# Substitutions in a nanobody against a Flavobacteriaceae lipocalin-like protein

The surface this nanobody covered on its target, a lipocalin-like protein from Flavobacteriaceae, spanned strands, loops and a piece of helix. It combined a polar edge, a stretch of aliphatic and aromatic side chains, and an acidic loop residue. All structures and binding outcomes described here were computed, and none was measured.

Target sequence: MLITAQEKECFDIKNGKFKYLDSQSNEFIVKRIDSIQVDSCTTVNFVYHSKIHWKSECEYEMTVFKVNDSLYNQILGNVFEFKIMSIENNKIKLKTKTVNKKREMEYIMNILD

Starting nanobody sequence: EVQLVESGGGLVQTGDSLRLSCAASGSISDYLAMAWFRQAPGKQRELVARVLNDGSTDYADFAKVRFTISRDTAKQTVYLQMSSLRPEDTAVYYCAVFRSISVYWGQGTQVTVSS

Modelled complex:
């Protein structure tokens, strides 16, 4: 019987540490534990906290509930919807949209551990 | 989209003054703040000063006395007046625009302060 490496599934990334770049190449370090996610920008002093609600195996909502700078108060309560499209080679391909917008955007989130 | 062009950097002596300028092309009518950051060799980029949409300002501690941020809203331009420059102010100075959860960056302008 051969033992083969298995790609991660959506359940495997409900907790973890990740990294992504936004469209302007600002880097964010992400930590997700017990349905709380903390996004920390590495280029400016910006940190925000979100609640994660899983709608299905590979779909979740993220609601921002805390920011570290009042400059960002306008994002409090914003809800983002995510769909995990694939998890390959420690890369998570995501589609997302804001609840009030019809456009979808794609992100790559790298699994750090 | 938004493009930022810095100018005014250069080589100066300790004690000199410089005025940096940054002009934004494209619409920034929905921005939150404009700011100056700097990055010295081997160090992380750090906030120098920012001016919020309502005109209020924030300064890093090292900048509070010697540096002044200002803006010309009609020209979509932010300035950094630097006085009493010191060798430790040597860095690349970056213009930034805060818009939603993202930051737009200029390419930077070098400031070098010799002793």
């Amino acid at each position: 019987m051969l033992i083969t490496a298995q790609e991660k599934e959506c359940f495997d990334i409900k907790n973890g540490k990740f990294k992504y770049l936004d469209s302007q190449s600002n880097e964010f370090i992400v930590k997700r534990i017990d349905s709380i996610q903390v996004d920390s920008c590495t280029t400016v002093n910006f940190v925000y906290h979100s609640k994660i609600h899983w709608k299905s195996e590979c779909e979740y909502e993220m609601t921002v509930f805390k920011v570290n700078d009042s400059l960002y108060n306008q994002i409090l309560g914003n809800v983002f919807e995510f769909k995990i499209m694939s998890i390959e080679n420690n890369k998570i391909k995501l589609k997302t949209k804001t609840v009030n917008k019809k456009r979808e955007m794609e992100y790559i989130m790298n699994i750090l551990d | 989209e938004v493009q930022l062009v810095e100018s005014g950097g250069g080589l100066v002596q300790t004690g000199d003054s410089l005025r940096l300028s940054c002009a934004a092309s494209g619409s920034i009518s929905d921005y939150l703040a404009m700011a100056w950051f700097r990055q010295a060799p081997g160090k992380q980029r750090e906030l120098v000063a920012r001016v919020l949409n309502d005109g209020s300002t924030d300064y890093a501690d090292f900048a509070k006395v010697r540096f002044t941020i200002s803006r010309d809203t009609a020209k979509q331009t932010v300035y950094l007046q630097m006085s009493s420059l010191r060798p430790e102010d040597t860095a690349v100075y970056y213009c930034a625009v805060f818009r939603s959860i993202s930051v737009y960056w200029g390419q930077g302008t070098q400031v070098t302060v010799s002793s």

Residues are numbered sequentially along each chain, without an antibody numbering scheme. Each mutant carried one substitution in the incumbent, the best design up to that point, and was compared with it.

## S102A

The binder's S102, in CDR3, hydrogen-bonded to the target's strand residues D22 and N26. Predicted affinity after S102A stood below that of the incumbent, the starting design. Alanine only grazed D22, and the missing hydroxyl probably explained the cost.

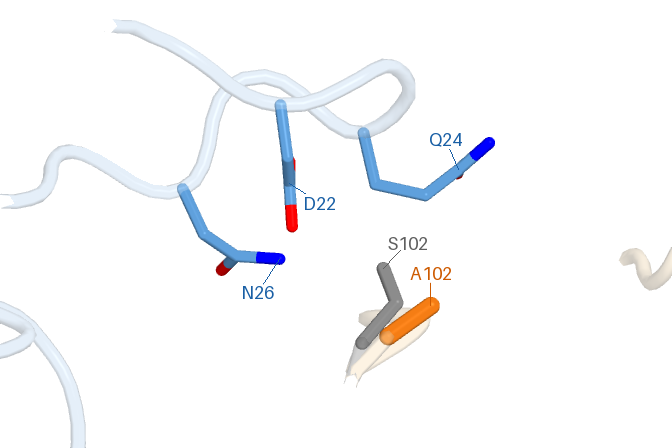
S102A beside the target's D22, Q24 and N26, with the old side chain gray, the new one orange and target residues blue. In every panel, a dashed line is a polar contact in that particular model; the discussion ignores those that don't recur across predictions.

## L32I

In CDR1, L32 rested against the target's L71 and Q74. The L32I mutant was expected to bind less tightly than the incumbent. Isoleucine kept those neighbours and added Y72, but the binder's S102 lost its hydrogen bond to N26. Branching closer to the backbone may have disturbed how the nanobody sat.

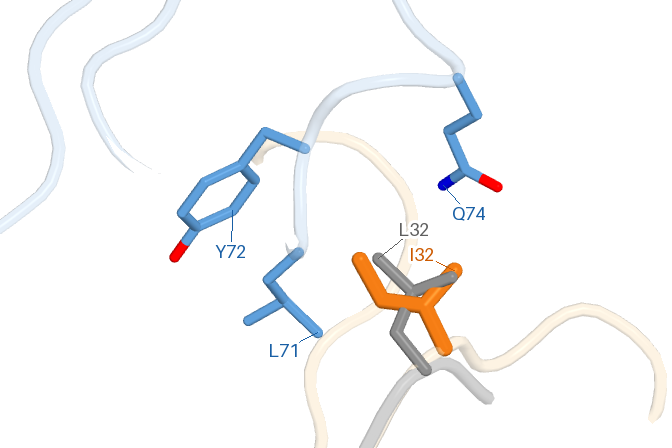
L32I with the target's L71, Y72 and Q74.

## Y104H

The CDR3 residue Y104 lay against Q24 in a target loop. With histidine installed, the nanobody was predicted to be an inferior binder. H104 still touched Q24 and even hydrogen-bonded to it, so the contacts offered no clear explanation. Perhaps the larger ring covered the glutamine better.

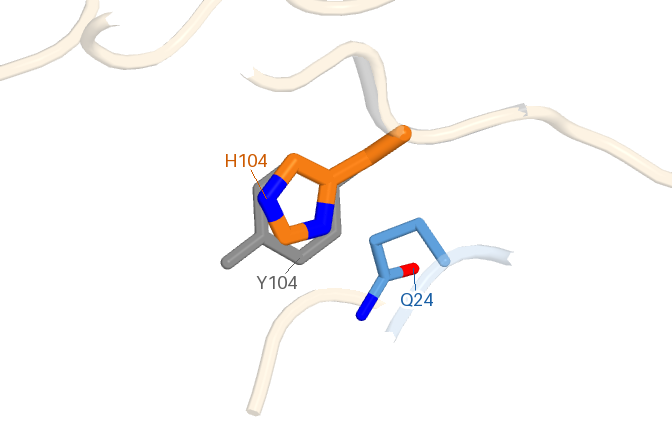
Y104H with the target's Q24.

## S102G

Glycine removed the serine side chain that bonded to the target's D22 and N26. Modelled engagement with the target faded sharply, and no reliable pose emerged. Beyond deleting the hydroxyl, glycine may have left CDR3 too flexible.

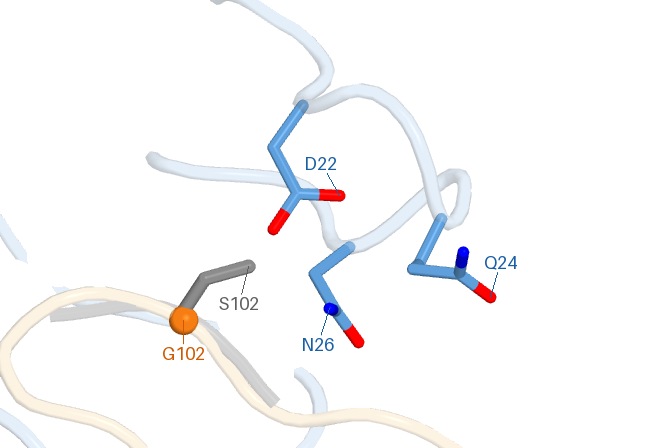
S102G with the target's D22, Q24 and N26.

## Y104R

Arginine replaced the tyrosine that leaned on the target's Q24. Against the incumbent, this mutant was predicted to be much the weaker binder. It could not be placed with confidence, but a flexible, charged chain was plausibly a poor stand-in for an aromatic ring.

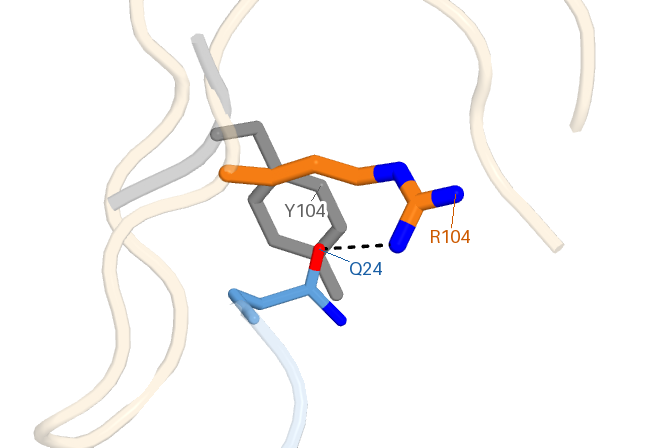
Y104R with the target's Q24.

## I101G

I101 in CDR3 sat against the target's F46, on a strand, and I75, in the helix. Computed affinity after I101G fell far below the incumbent's. Glycine merely brushed D22, F28 and F46, presumably leaving this hydrophobic patch unfilled.

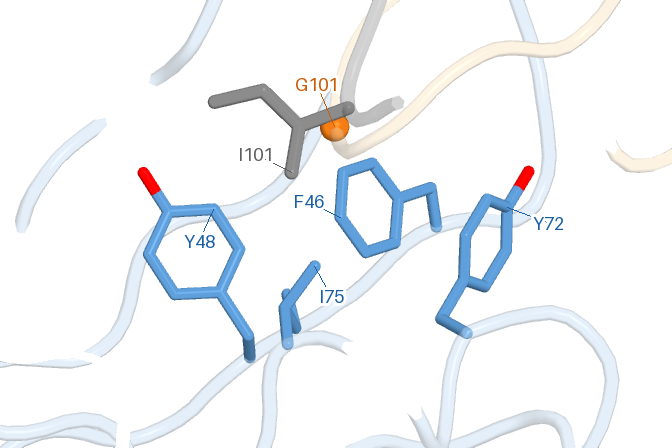
I101G with the target's F46, Y48, Y72 and I75.

## F98I

The ring of F98, also in CDR3, bridged the target's V44, L71 and Y72. The F98I mutant was expected to hold the target less tightly than the incumbent. Isoleucine retained L71 and Y72 but not V44, suggesting that it was too short to span these loops.

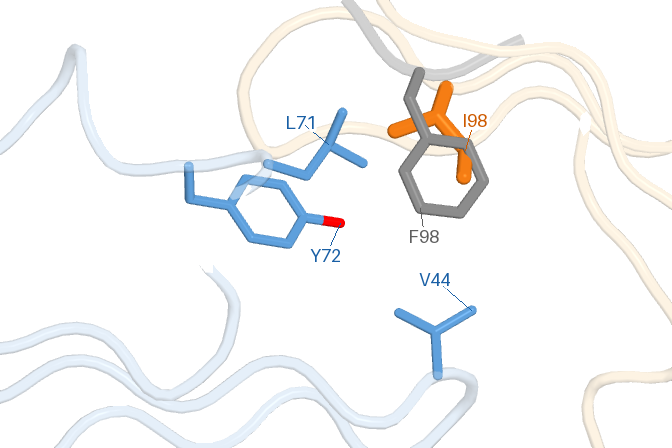
F98I with the target's V44, L71 and Y72.

## L32E

Glutamate replaced the CDR1 leucine that contacted the target's L71 and Q74. With it in place, the nanobody was modelled as a far inferior binder and had no dependable pose. A carboxylate against L71 would probably shed water with little compensation.

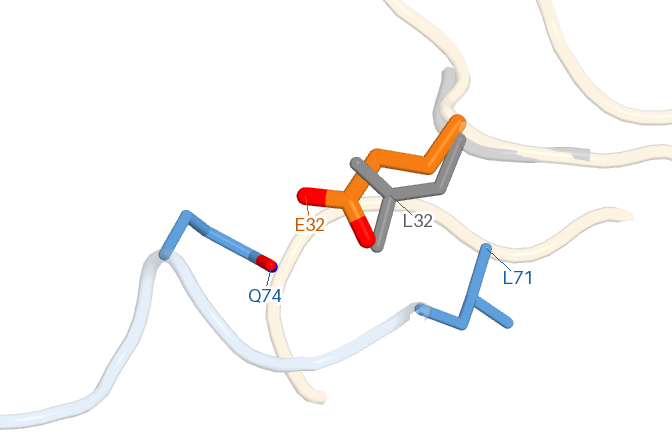
L32E laid onto the earlier design's pose, with the target's L71 and Q74.

## R50M

R50 in CDR2 formed a salt bridge with the target's loop residue D69. After R50M, predicted engagement dropped steeply, and the pose became uncertain. Methionine offered a long chain without a charge, which pointed to the ion pair as the important feature.

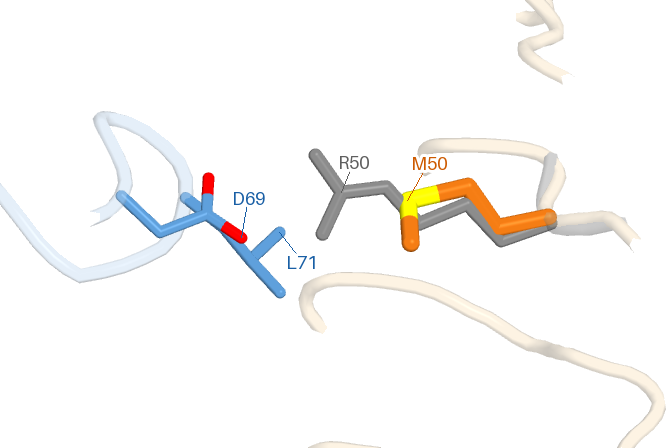
R50M laid onto the earlier design's pose, with the target's D69 and L71.

## S102T

Threonine replaced the serine that bonded to the target's D22 and N26. Relative to the incumbent, S102T was predicted to be the stronger binder, and it became the new incumbent. The hydrogen bonds persisted, so the contacts alone did not explain the gain. The added methyl may have steadied the loop or oriented the hydroxyl.

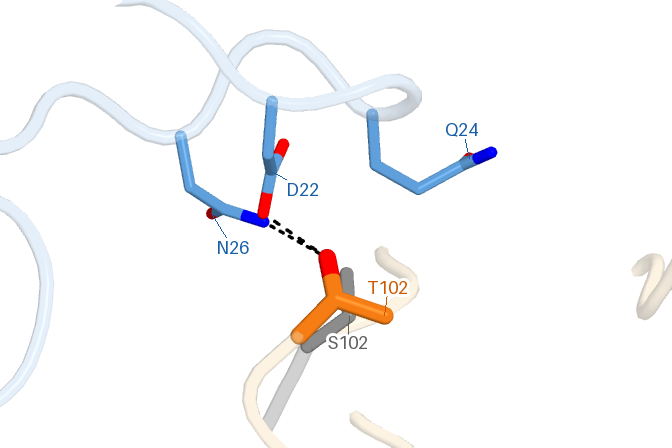
S102T with the target's D22, Q24 and N26.

## T102N

The incumbent's T102, hydrogen-bonded to the target's D22 and N26, was changed to asparagine. Predicted affinity ended far below that of the incumbent. N102 kept the bond to D22 but lost N26. Polarity alone seemed insufficient, the longer amide probably fitting less well than a compact hydroxyl side chain.

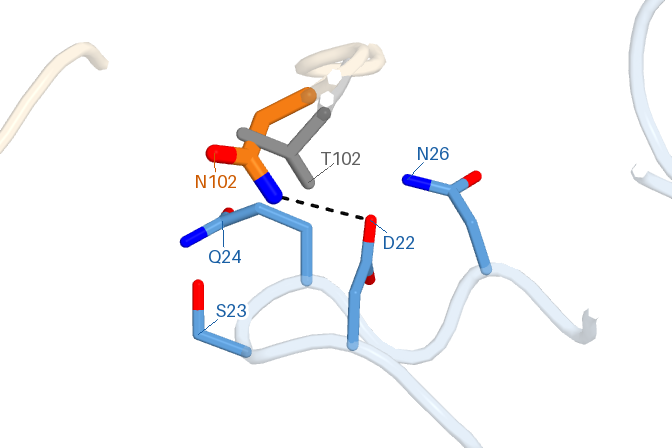
T102N with the target's D22, S23, Q24 and N26.

## R50Y

In this incumbent, R50 both paired with the target's D69 and lay against L71. The R50Y mutant was expected to bind much less tightly. Tyrosine still touched L71 and hydrogen-bonded to the target's S70, but the pose shifted. The binder's N53 gained a hydrogen bond to Q74 and its I101 reached Y48 and F80, while its L32 lost L71 and Y72 and its A33 lost L71. The new contacts apparently could not repay the loss of the salt bridge and CDR1 packing.

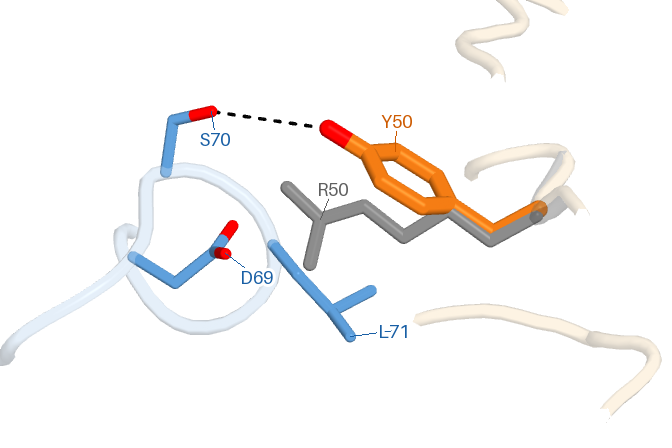
R50Y with the target's D69, S70 and L71, the old binder laid onto the new pose.

## A33L

The small CDR1 residue A33 nestled against the target's L71. With leucine there, the nanobody was computed to be a markedly inferior binder. L33 only skimmed Y72, and the binder's L32 and F98 both lost L71. Its I101 traded I75 for Y48 and F80. The extra bulk probably pushed the nanobody away from L71.

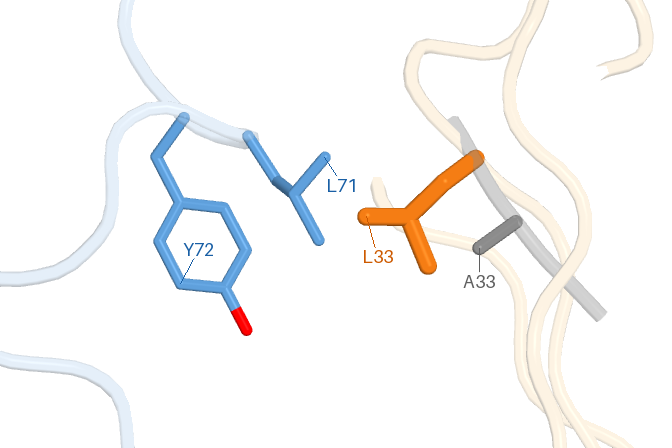
A33L with the target's L71 and Y72.

## V103T

V103 in CDR3 made a backbone hydrogen bond to the target's N26 and rested on V44. With V103T, predicted engagement intensified, and this mutant took over as incumbent, carrying T102 with it. The similarly shaped threonine preserved valine's contacts. Next door, T102 gained packing against Q24 but lost its hydrogen bonds to D22 and N26, so the contacts did not account well for the improvement. A hydroxyl may simply have suited this polar margin.

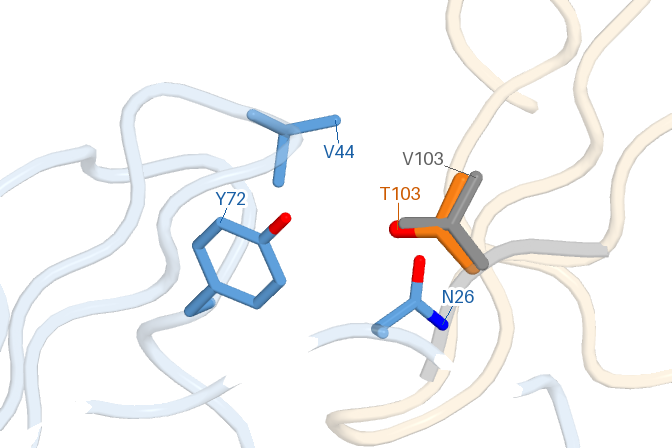
V103T with the target's N26, V44 and Y72.

## I101G in the T102/T103 background

Here I101 still contacted the target's F46 and I75. Compared with the incumbent, the glycine mutant was predicted to be the weaker binder by a wide margin. G101 again scarcely reached D22, F28 and F46. The binder's T102 recovered its bonds to D22 and N26, while its L32 lost Y72 and its A33 lost L71. Restored polar contacts seemingly could not replace hydrophobic packing.

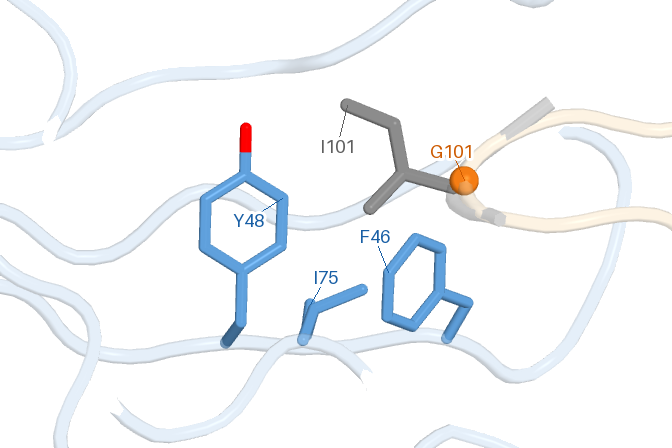
I101G with the target's F46, Y48 and I75.

## R50Y in the T102/T103 background

Tyrosine again replaced the arginine that paired with the target's D69 and touched L71. Computed affinity lay far below the incumbent's. This time no trustworthy pose was found, consistent with the salt bridge helping to position the nanobody.

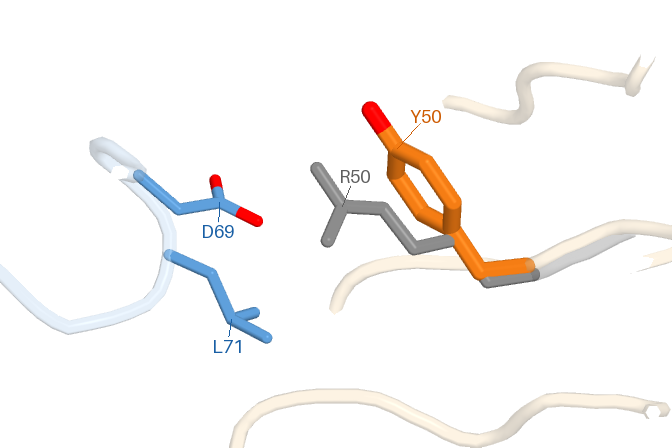
R50Y laid onto the earlier design's pose, with the target's D69 and L71.

## I101R

Arginine replaced the isoleucine lying on the target's F46 and I75. This mutant was expected to bind about as well as the incumbent, and it was not carried forward. R101 kept those contacts, extended to Y48 and F80, and hydrogen-bonded to Y48. The binder's T102 also regained its bonds to D22 and N26. The cost of bringing a charge into hydrophobic surroundings may have cancelled the benefit of reach.

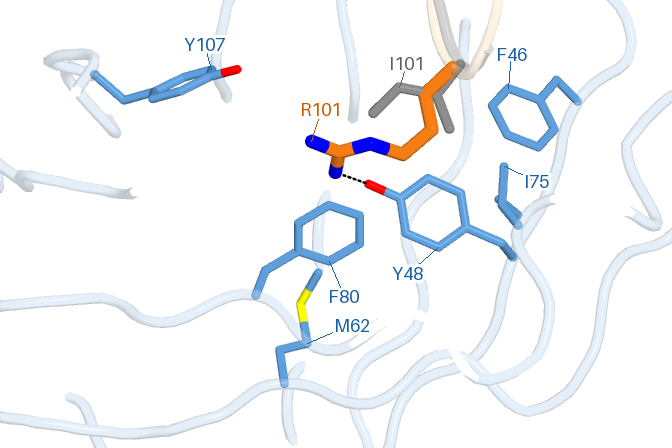
I101R with the target's F46, Y48, M62, I75, F80 and Y107.

## R50A

Alanine truncated R50, which bridged to the target's D69 and lay along L71. The resulting nanobody was predicted to be a far inferior binder, with no settled pose. Small, long and aromatic neutral replacements had now all fared badly, supporting a need for the positive charge.

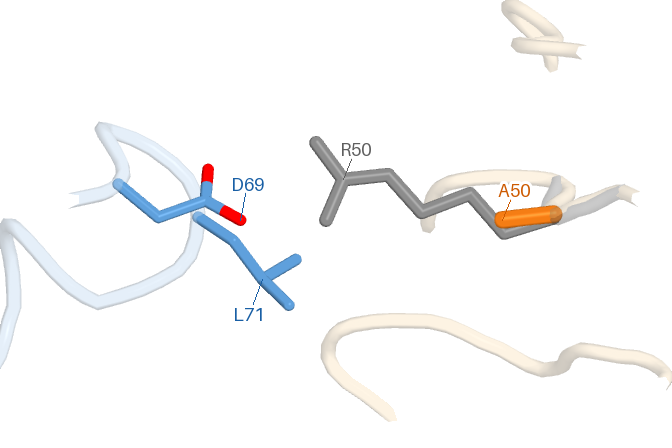
R50A laid onto the earlier design's pose, with the target's D69 and L71.

## I101M

Methionine replaced I101 against the target's F46 and I75. Modelled engagement strengthened, and the mutant became the incumbent. M101 packed against F46, Y48, I75 and F80, and the binder's T102 again hydrogen-bonded to D22 and N26. Arginine had shown the same reach and restored the same bonds without a gain, so methionine's advantage probably lay in covering the patch without a charge.

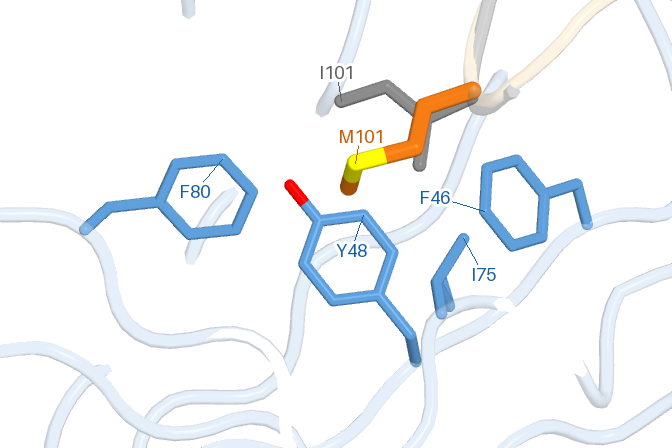
I101M with the target's F46, Y48, I75 and F80.

## The final design

The best design overall carried I101M, S102T and V103T, all in CDR3. It was predicted to bind far better than the starting nanobody, and its interface was modelled with confidence.

Final nanobody sequence: EVQLVESGGGLVQTGDSLRLSCAASGSISDYLAMAWFRQAPGKQRELVARVLNDGSTDYADFAKVRFTISRDTAKQTVYLQMSSLRPEDTAVYYCAVFRSMTTYWGQGTQVTVSS

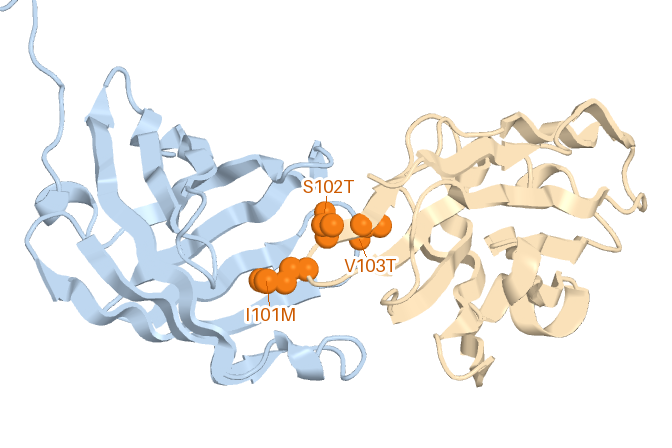
The whole final complex, with the target pale blue, the binder pale orange and side chains that differ from the start as orange spheres.

## What this target wants from a binder

The predictions favored a long, uncharged hydrophobic side chain at binder position 101, with methionine covering the target's F46, Y48, I75 and F80. Arginine was tolerated there, but glycine was very costly. Along the polar edge of D22, Q24 and N26, they favored threonine at binder position 102 over serine, and disfavored alanine and especially glycine or asparagine. Threonine was also preferred to valine at 103, and tyrosine to histidine or arginine at 104.

At the target's D69, the predictions strongly favored keeping the binder's R50, since every neutral replacement tried was heavily penalized. Around the target's L71, they favored a close hydrophobic fit from the binder: leucine at 32, a small residue at 33, and phenylalanine at 98 reaching across to V44. Negative charge or β-branching at 32, bulk at 33 and a shorter side chain at 98 were the changes to avoid. The binder's F37, L52 and W105 also contacted the target, but they were never varied, so their preferences remained untested.